Nanobody mutations at the surface of MSS4

A tryptophan on a helix marks this site on MSS4, a guanine nucleotide exchange factor from Saccharomycetaceae yeasts. Around it lie loops with hydrophobic and acidic residues, and strands bearing a lysine and a tyrosine. Every structure here is modelled, and each gain, loss or tie is a computed estimate, not a measurement.

The target sequence: MRAQCAFPGCHSAIIEITEPRTAQLPPDALESFQLMQRPDSKLGQFVIVDDVWDFDNIGVSKDLPNQSKPIEVSFNWNNKHYSVDRCIKYLICADCDRGPIGVVVHTKENQQLYILSLDSTSSK

The starting nanobody: QVQLVESGGGLVQAGGSLRLSCAASGLTSDIESVGWFRQAPGKEREFVAAILLGFPPNYADSVKGRFTISRDNSKNTQYLQMNSLKPEDTAVYYCAAVRGGRVLREHNVDYWGQGTQVTVSS

Structure prediction before any mutation:
Amino acid sequence: MRAQCAFPGCHSAIIEITEPRTAQLPPDALESFQLMQRPDSKLGQFVIVDDVWDFDNIGVSKDLPNQSKPIEVSFNWNNKHYSVDRCIKYLICADCDRGPIGVVVHTKENQQLYILSLDSTSSK
Amino acid sequence: QVQLVESGGGLVQAGGSLRLSCAASGLTSDIESVGWFRQAPGKEREFVAAILLGFPPNYADSVKGRFTISRDNSKNTQYLQMNSLKPEDTAVYYCAAVRGGRVLREHNVDYWGQGTQVTVSS
């Protein structure tokens, strides 16, 4: 099963959805990250990788400006706890440039992670 | 409006080194991801290495530890340092670039170079 661009006429294949890549984030994570949301989708599930090259097809935005308010999102992934320190960039569809469908984050645990929303994409 | 010109190819003995260069000219300010592909006679073109500004580079498994990609943004030039060369590395090497924030993959390349021949003799 692969995450795909959900915008009409696109269907770009983004990444294979596997159990080690999948994480449940807090119910307000999508809003906290300011991500687009598909109508009728409230999965609360995300794909996380620590290497941008793991995506089959993805784009990144320019650097985001400094956030004036902290982003209060924390989660467990691969038996480790992470808390977001800041969002660095958005993830966008490489083929149609639409989104945002995910974020590039720096965590308080000093890691850079790539978090794709499954409420912002479709699957096939 | 972007031209890519490769240089540095040639004939080298197995175990030797070569450094490929790829100079970009034209409207280059929006190019953030660049890379190298290669094609041996009778084979499909294959990925070698890529770099996205601000991220660690990516390498094909067959070249990891032997090849190093780098980029000098002040010169609009990328380099492929190829060490410990093997006859299997014999191919035409193509420079590639994409516009915007796209992470480079063969299917999304906007600009290709004309290629430079690398021949590794045993």
């Amino acid at each position: 099963m692969r995450a795909q661009c959900a915008f009409p006429g696109c269907h770009s294949a983004i990444i294979e959805i596997t159990e080690p890549r999948t994480a449940q984030l807090p119910p307000d994570a999508l809003e906290s990250f300011q991500l687009m949301q598909r109508p009728d989708s409230k999965l609360g599930q995300f794909v996380i990788v620590d290497d941008v090259w793991d995506f089959d097809n993805i784009g990144v935005s320019k650097d985001l400006p400094n956030q004036s308010k902290p982003i209060e999102v924390s989660f467990n992934w691969n038996n480790k706890h992470y808390s977001v320190d800041r969002c660095i960039k958005y993830l966008i569809c490489a083929d149609c440039d639409r989104g945002p469908i995910g974020v590039v984050v720096h965590t308080k645990e000093n890691q850079q992670l790539y978090i794709l929303s499954l409420d912002s994409t479709s699957s096939k | 409006q972007v031209q890519l010109v490769e240089s540095g190819g040639g004939l080298v003995q197995a175990g030797g080194s070569l450094r490929l260069s790829c100079a970009a000219s034209g409207l280059t300010s929006d190019i953030e991801s660049v890379g190298w592909f290669r094609q041996a006679p009778g084979k499909e073109r294959e990925f070698v290495a890529a770099i996205l500004l601000g991220f660690p580079p990516n390498y094909a498994d067959s070249v990891k530890g032997r090849f190093t990609i780098s980029r000098d943004n002040s010169k609009n030039t990328q380099y492929l340092q190829m060490n410990s060369l093997k006859p299997e590395d014999t191919a035409v090497y193509y420079c590639a670039a994409v516009r915007g924030g796209r992470v480079l993959r063969e299917h999304n390349v906007d600009y290709w170079g004309q290629g430079t021949q690398v021949t590794v003799s045993s």

Residues are numbered sequentially along each chain, not by an antibody scheme. Each step is compared with the parent sequence, the best design so far.

1. What does F to P at position 55 do in CDR2? Predicted binding is about the same, and the parent sequence stays. The binder's F55 lies against target V52, V60, K89 and Y114, whereas proline reaches only V52. New CDR3 contacts with target V52, D56 and N57 may compensate.

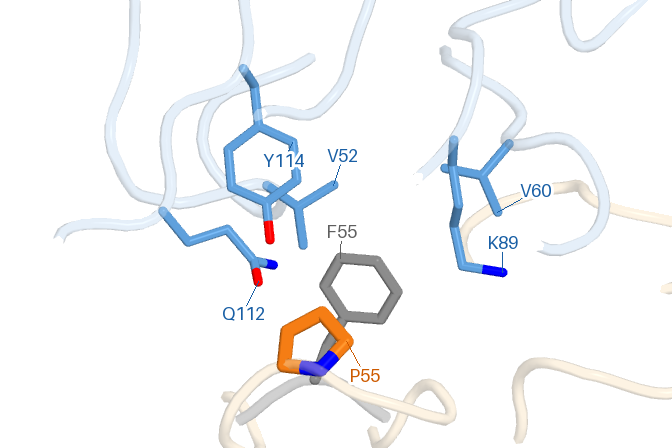
F to P at position 55 near target V52, V60, K89 and Y114, with the old side chain gray, the new one orange and target residues blue. Throughout, dashed lines are the polar contacts of just the one model drawn; the text goes by what most predictions agree on, which may be fewer bonds.

2. How does P to Y at position 56 fare next door? This is expected to be a much weaker binder. Proline's backbone hydrogen-bonds to target W53, and with tyrosine no reliable complex emerges. The rigid proline may hold CDR2 in shape for that bond.

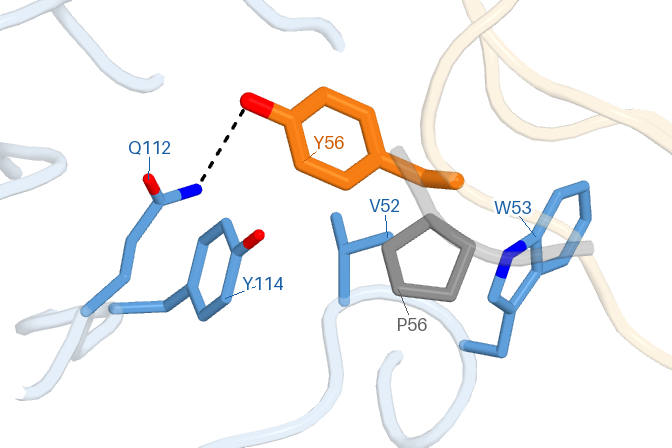
P to Y at position 56, with target V52, W53 and Y114.

3. What about G to L at position 101, in CDR3? The result is a predicted loss. Leucine keeps glycine's backbone hydrogen bond with target V60 and adds side-chain contact there, while binder V103 gains target V52. These contacts do not explain the decline.

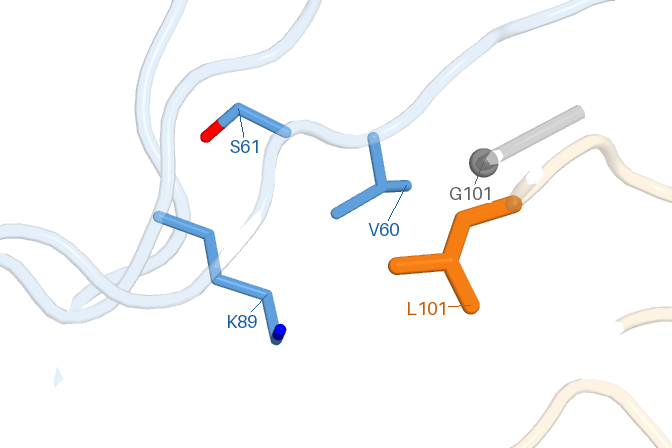
G to L at position 101, beside target V60, S61 and K89.

4. What follows from R to G at position 102? Predicted binding is weaker. Arginine rests against target A94 and hydrogen-bonds to its backbone; glycine only grazes I58, G59 and A94. Binder L52 picks up target V60, apparently too little to replace that anchor.

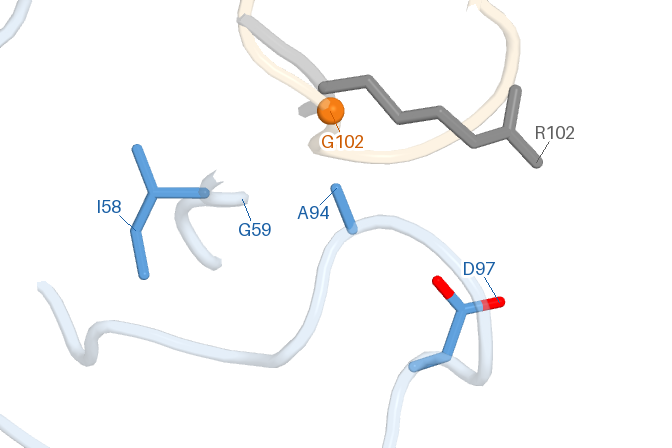
R to G at position 102, with target I58, G59, A94 and D97.

5. What is the effect of R to L at position 105? The predicted loss is large, with no dependable placement on the target. This CDR3 arginine hydrogen-bonds to the backbone of target W53, F55 and D56. Leucine's side chain cannot donate such bonds, which probably accounts for the result.

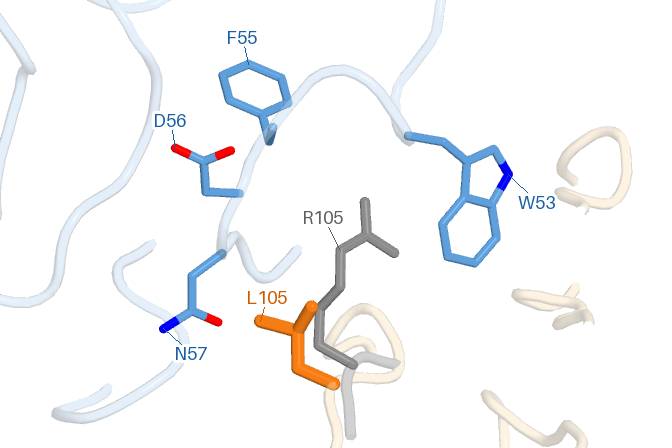
R to L at position 105, near target W53, F55 and D56.

6. How do L to I at position 52 and F to Y at position 55 work together? The modelled interface deteriorates sharply, leaving the binding mode uncertain. Isoleucine moves a branch point where binder L52 meets target W53, and tyrosine brings a hydroxyl toward the greasy target V52 and V60. Either could be responsible.

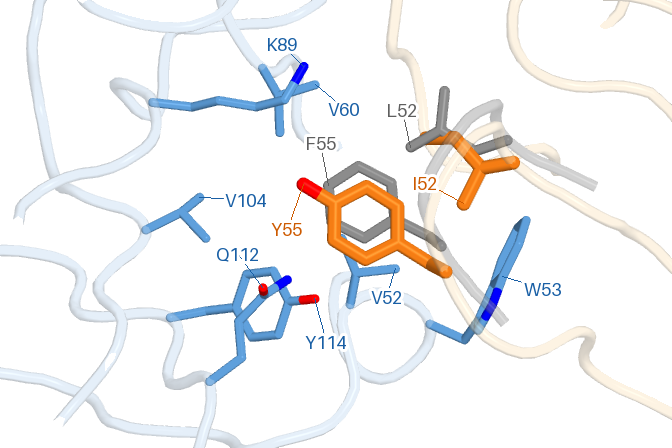
L to I at position 52 and F to Y at position 55, with target V52, W53, V60 and Y114.

7. What comes of A to M at position 50 with R to Y at position 105? The pair makes a far poorer predicted binder that finds no settled position. Methionine may crowd target W53, which the small CDR2 alanine touches. Losing arginine's hydrogen bonds could also suffice, as step 5 suggests.

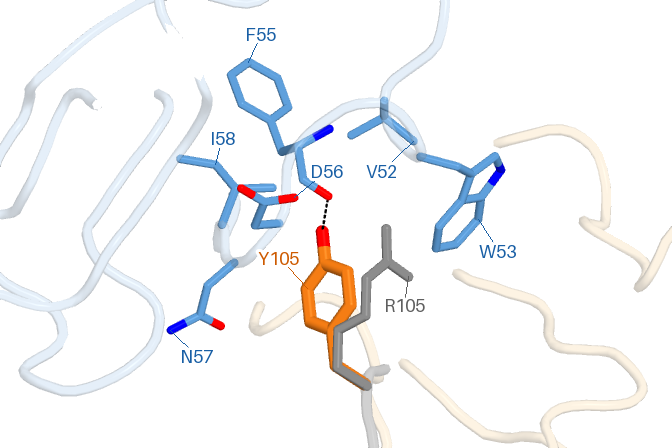
R to Y at position 105, with target W53, F55, D56 and N57.

8. What happens with V to Y at position 103? Predicted binding is much weaker, and no trustworthy arrangement appears. Valine sits against target W53 and I58 and shares a backbone hydrogen bond with I58. An aromatic ring may be too bulky to preserve that close approach.

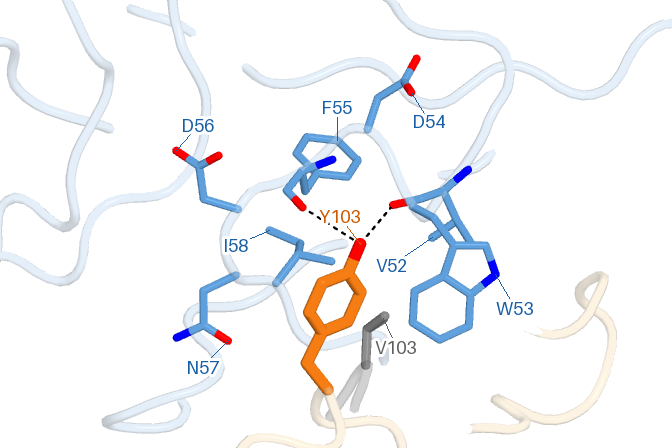
V to Y at position 103, among target V52, W53 and I58.

9. And L to I at position 52 with R to Y at position 102? This is a large predicted loss, without a well-defined complex. The mutations alter the residues that meet target W53 and A94, respectively. Isoleucine also features in step 6, but never alone, so its share remains unknown.

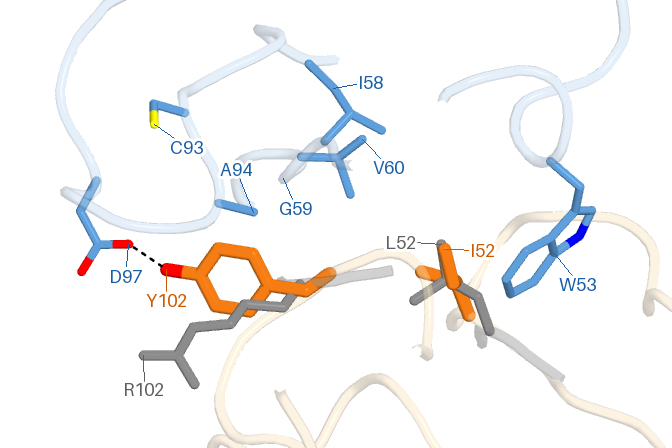
L to I at position 52 and R to Y at position 102, with target W53, A94 and D97.

10. What do G to Y at position 101 and N to R at position 108 bring? The modelled interface improves, and this becomes the parent sequence. Tyrosine keeps the backbone bond with target V60, lies against V60, S61 and K89, and hydrogen-bonds to K89, which leucine's side chain cannot do. Where asparagine only brushes target N57, arginine forms a salt bridge with D95. Binder V103 also gains target N57. Both mutations plausibly help, but this step cannot divide the credit.

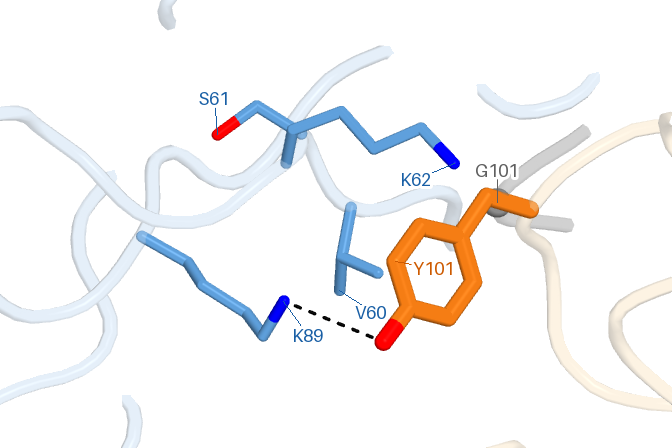
G to Y at position 101, beside target V60, S61 and K89.

11. Where does R to Q at position 102 lead? It gives a poorer predicted binder. In the new parent sequence, arginine also forms a salt bridge with target D97. Neutral glutamine still touches A94 but loses both the bridge and the hydrogen bond to A94's backbone, suggesting that contact alone is insufficient.

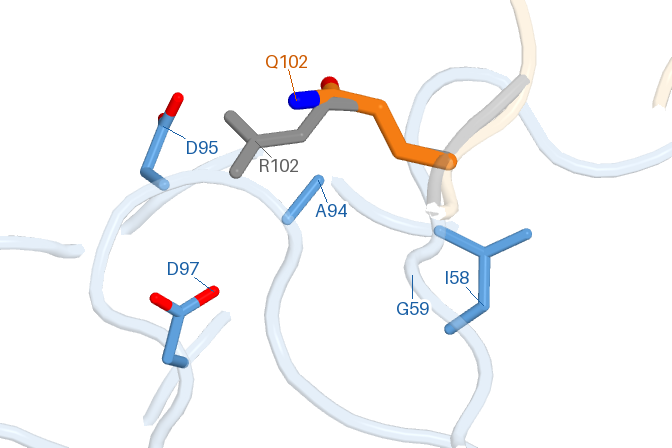
R to Q at position 102, near target A94, D95 and D97.

12. How does F to R at position 55 turn out? The design is expected to be a much weaker binder, with no convincing fit. A positive charge replaces the ring beside target V52, V60, Y114 and the positive K89. Since proline is tolerated, the charge seems likelier to be at fault than the missing ring.

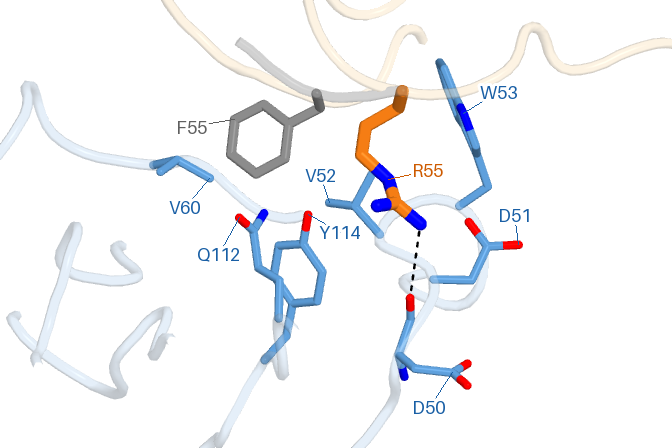
F to R at position 55, with target V52, V60 and Y114.

13. What results from I to W at position 51 with P to L at position 56? Predicted binding is far weaker, and the nanobody's placement becomes unclear. Isoleucine scarcely meets target W53, while proline's backbone bonds to it. Added bulk or the loss of proline could distort CDR2; the latter would echo step 2.

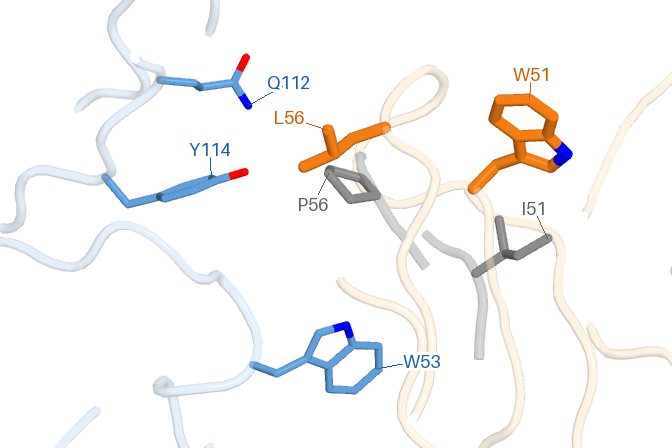
I to W at position 51 and P to L at position 56, with target W53, Q112 and Y114.

14. What does L to E at position 53 of the binder do? It yields a predicted gain and is carried forward. Neither side chain at this CDR2 position keeps a steady contact with the target, so the contacts offer no explanation. Glutamate may simply suit the surrounding water better.

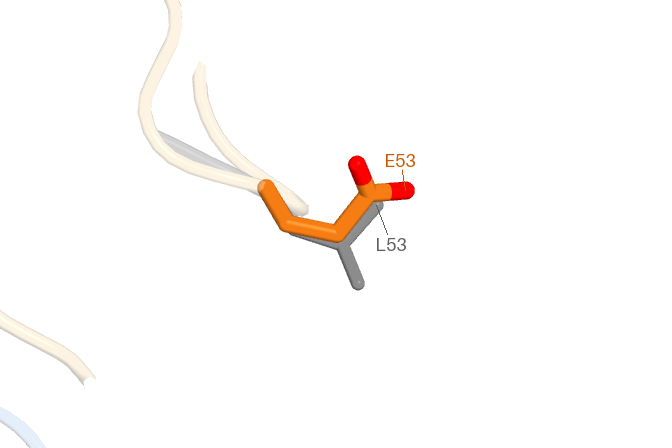
L to E at position 53, with no target residue close enough to draw.

15. What about V to L at position 103? This is a better predicted binder and the new parent sequence. Leucine retains target W53, I58 and the backbone bond, gives up N57, and reaches target V52 and F55. Binder H107 gains a hydrogen bond to target N57. The extra carbon appears to fill this hydrophobic hollow more completely.

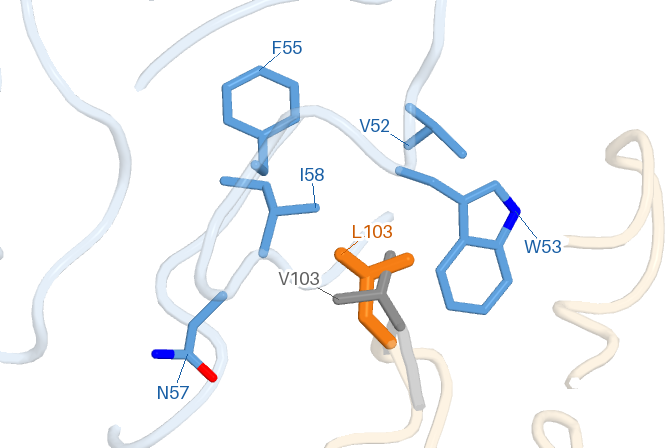
V to L at position 103, among target V52, W53, F55 and I58.

16. How do N to L at position 58 and R to H at position 105 fare? The modelled interface deteriorates severely, with no stable arrangement predicted. The CDR2 asparagine lies against target W53, and histidine is probably too short to reproduce arginine's bonds to the target backbone. The effect of leucine itself cannot be separated out.

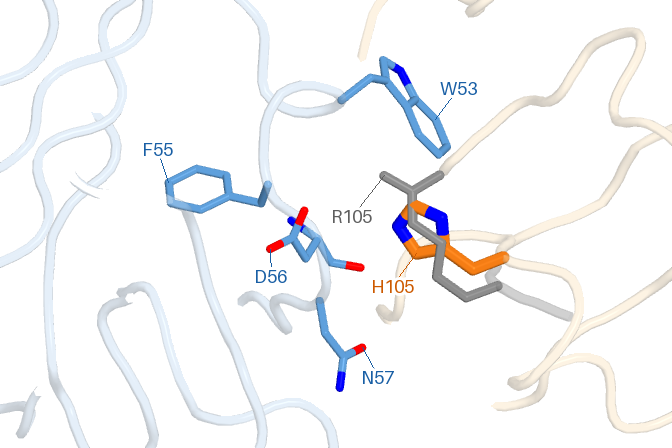
R to H at position 105, near target W53, F55 and D56.

17. What follows from L to F at position 103? The predicted loss is large, and the complex cannot be modelled reliably. Leucine nestles among target V52, W53, F55 and I58. Phenylalanine fares like tyrosine in step 8, pointing to the ring's size and shape rather than a hydroxyl.

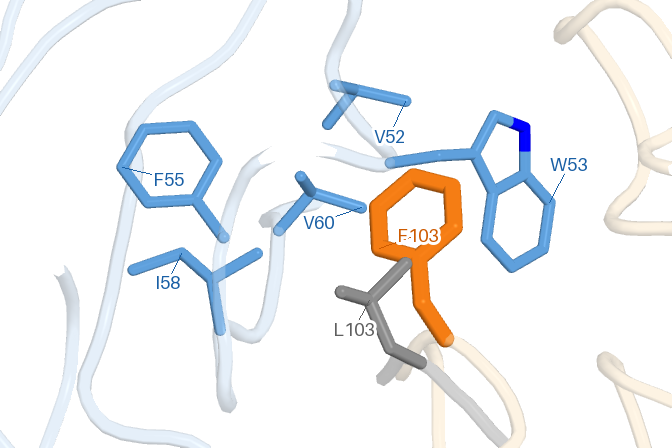
L to F at position 103, with target V52, W53, F55 and I58.

18. What is the effect of R to Q at position 108? Predicted binding is much weaker. The salt bridge with target D95 becomes a hydrogen bond, binder L52 loses target V52, and binder H107 loses its bond to target N57. The charge pair may therefore steady the wider interface.

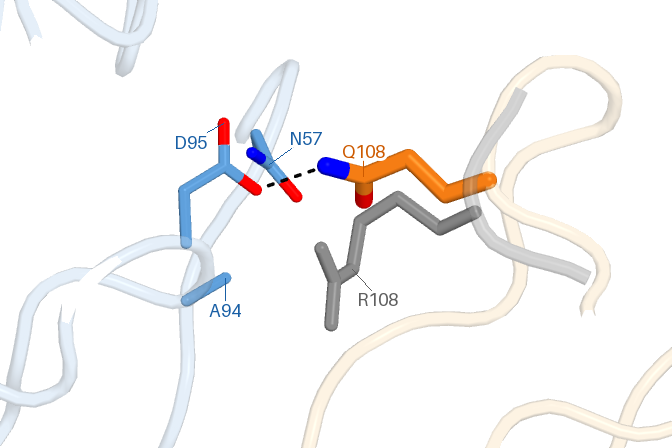
R to Q at position 108, near target N57, A94 and D95.

The best design comes from step 15 and carries E53, Y101, L103 and R108. It is expected to be a much stronger binder than the starting nanobody, and its interface is predicted with confidence.

The final sequence: QVQLVESGGGLVQAGGSLRLSCAASGLTSDIESVGWFRQAPGKEREFVAAILEGFPPNYADSVKGRFTISRDNSKNTQYLQMNSLKPEDTAVYYCAAVRGYRLLREHRVDYWGQGTQVTVSS

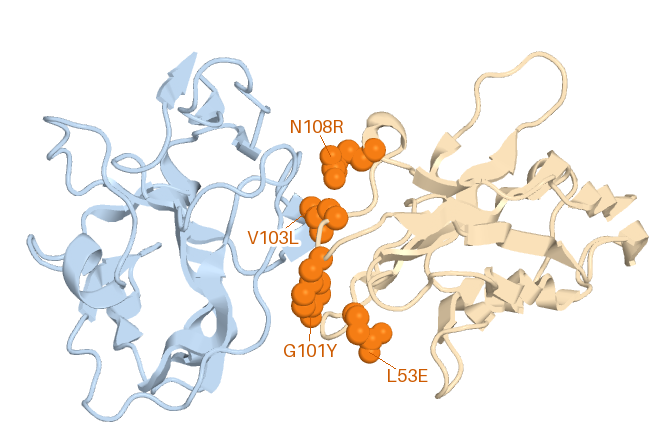
The final complex, with the target pale blue, the binder pale orange and the mutated side chains as orange spheres.

What does this target want from a binder? The predictions favor enclosing target W53 with binder A50, L52, P56, N58 and L103, while CDR3 pairs its backbone with target I58 and V60. Position 103 prefers leucine, position 56 appears to need proline, and position 55 accepts the nonpolar phenylalanine or proline. Tyrosine at 101, though introduced only in a pair, suits target V60 and K89, and glutamate at 53 helps without steady contact.

The predictions also favor arginine at 102 for target A94 and D97, at 105 for the backbone of target W53, F55 and D56, and at 108 for target D95. They argue against replacing these arginines, and against an aromatic ring at 103, leucine at 101, tyrosine at 56 or a positive charge at 55.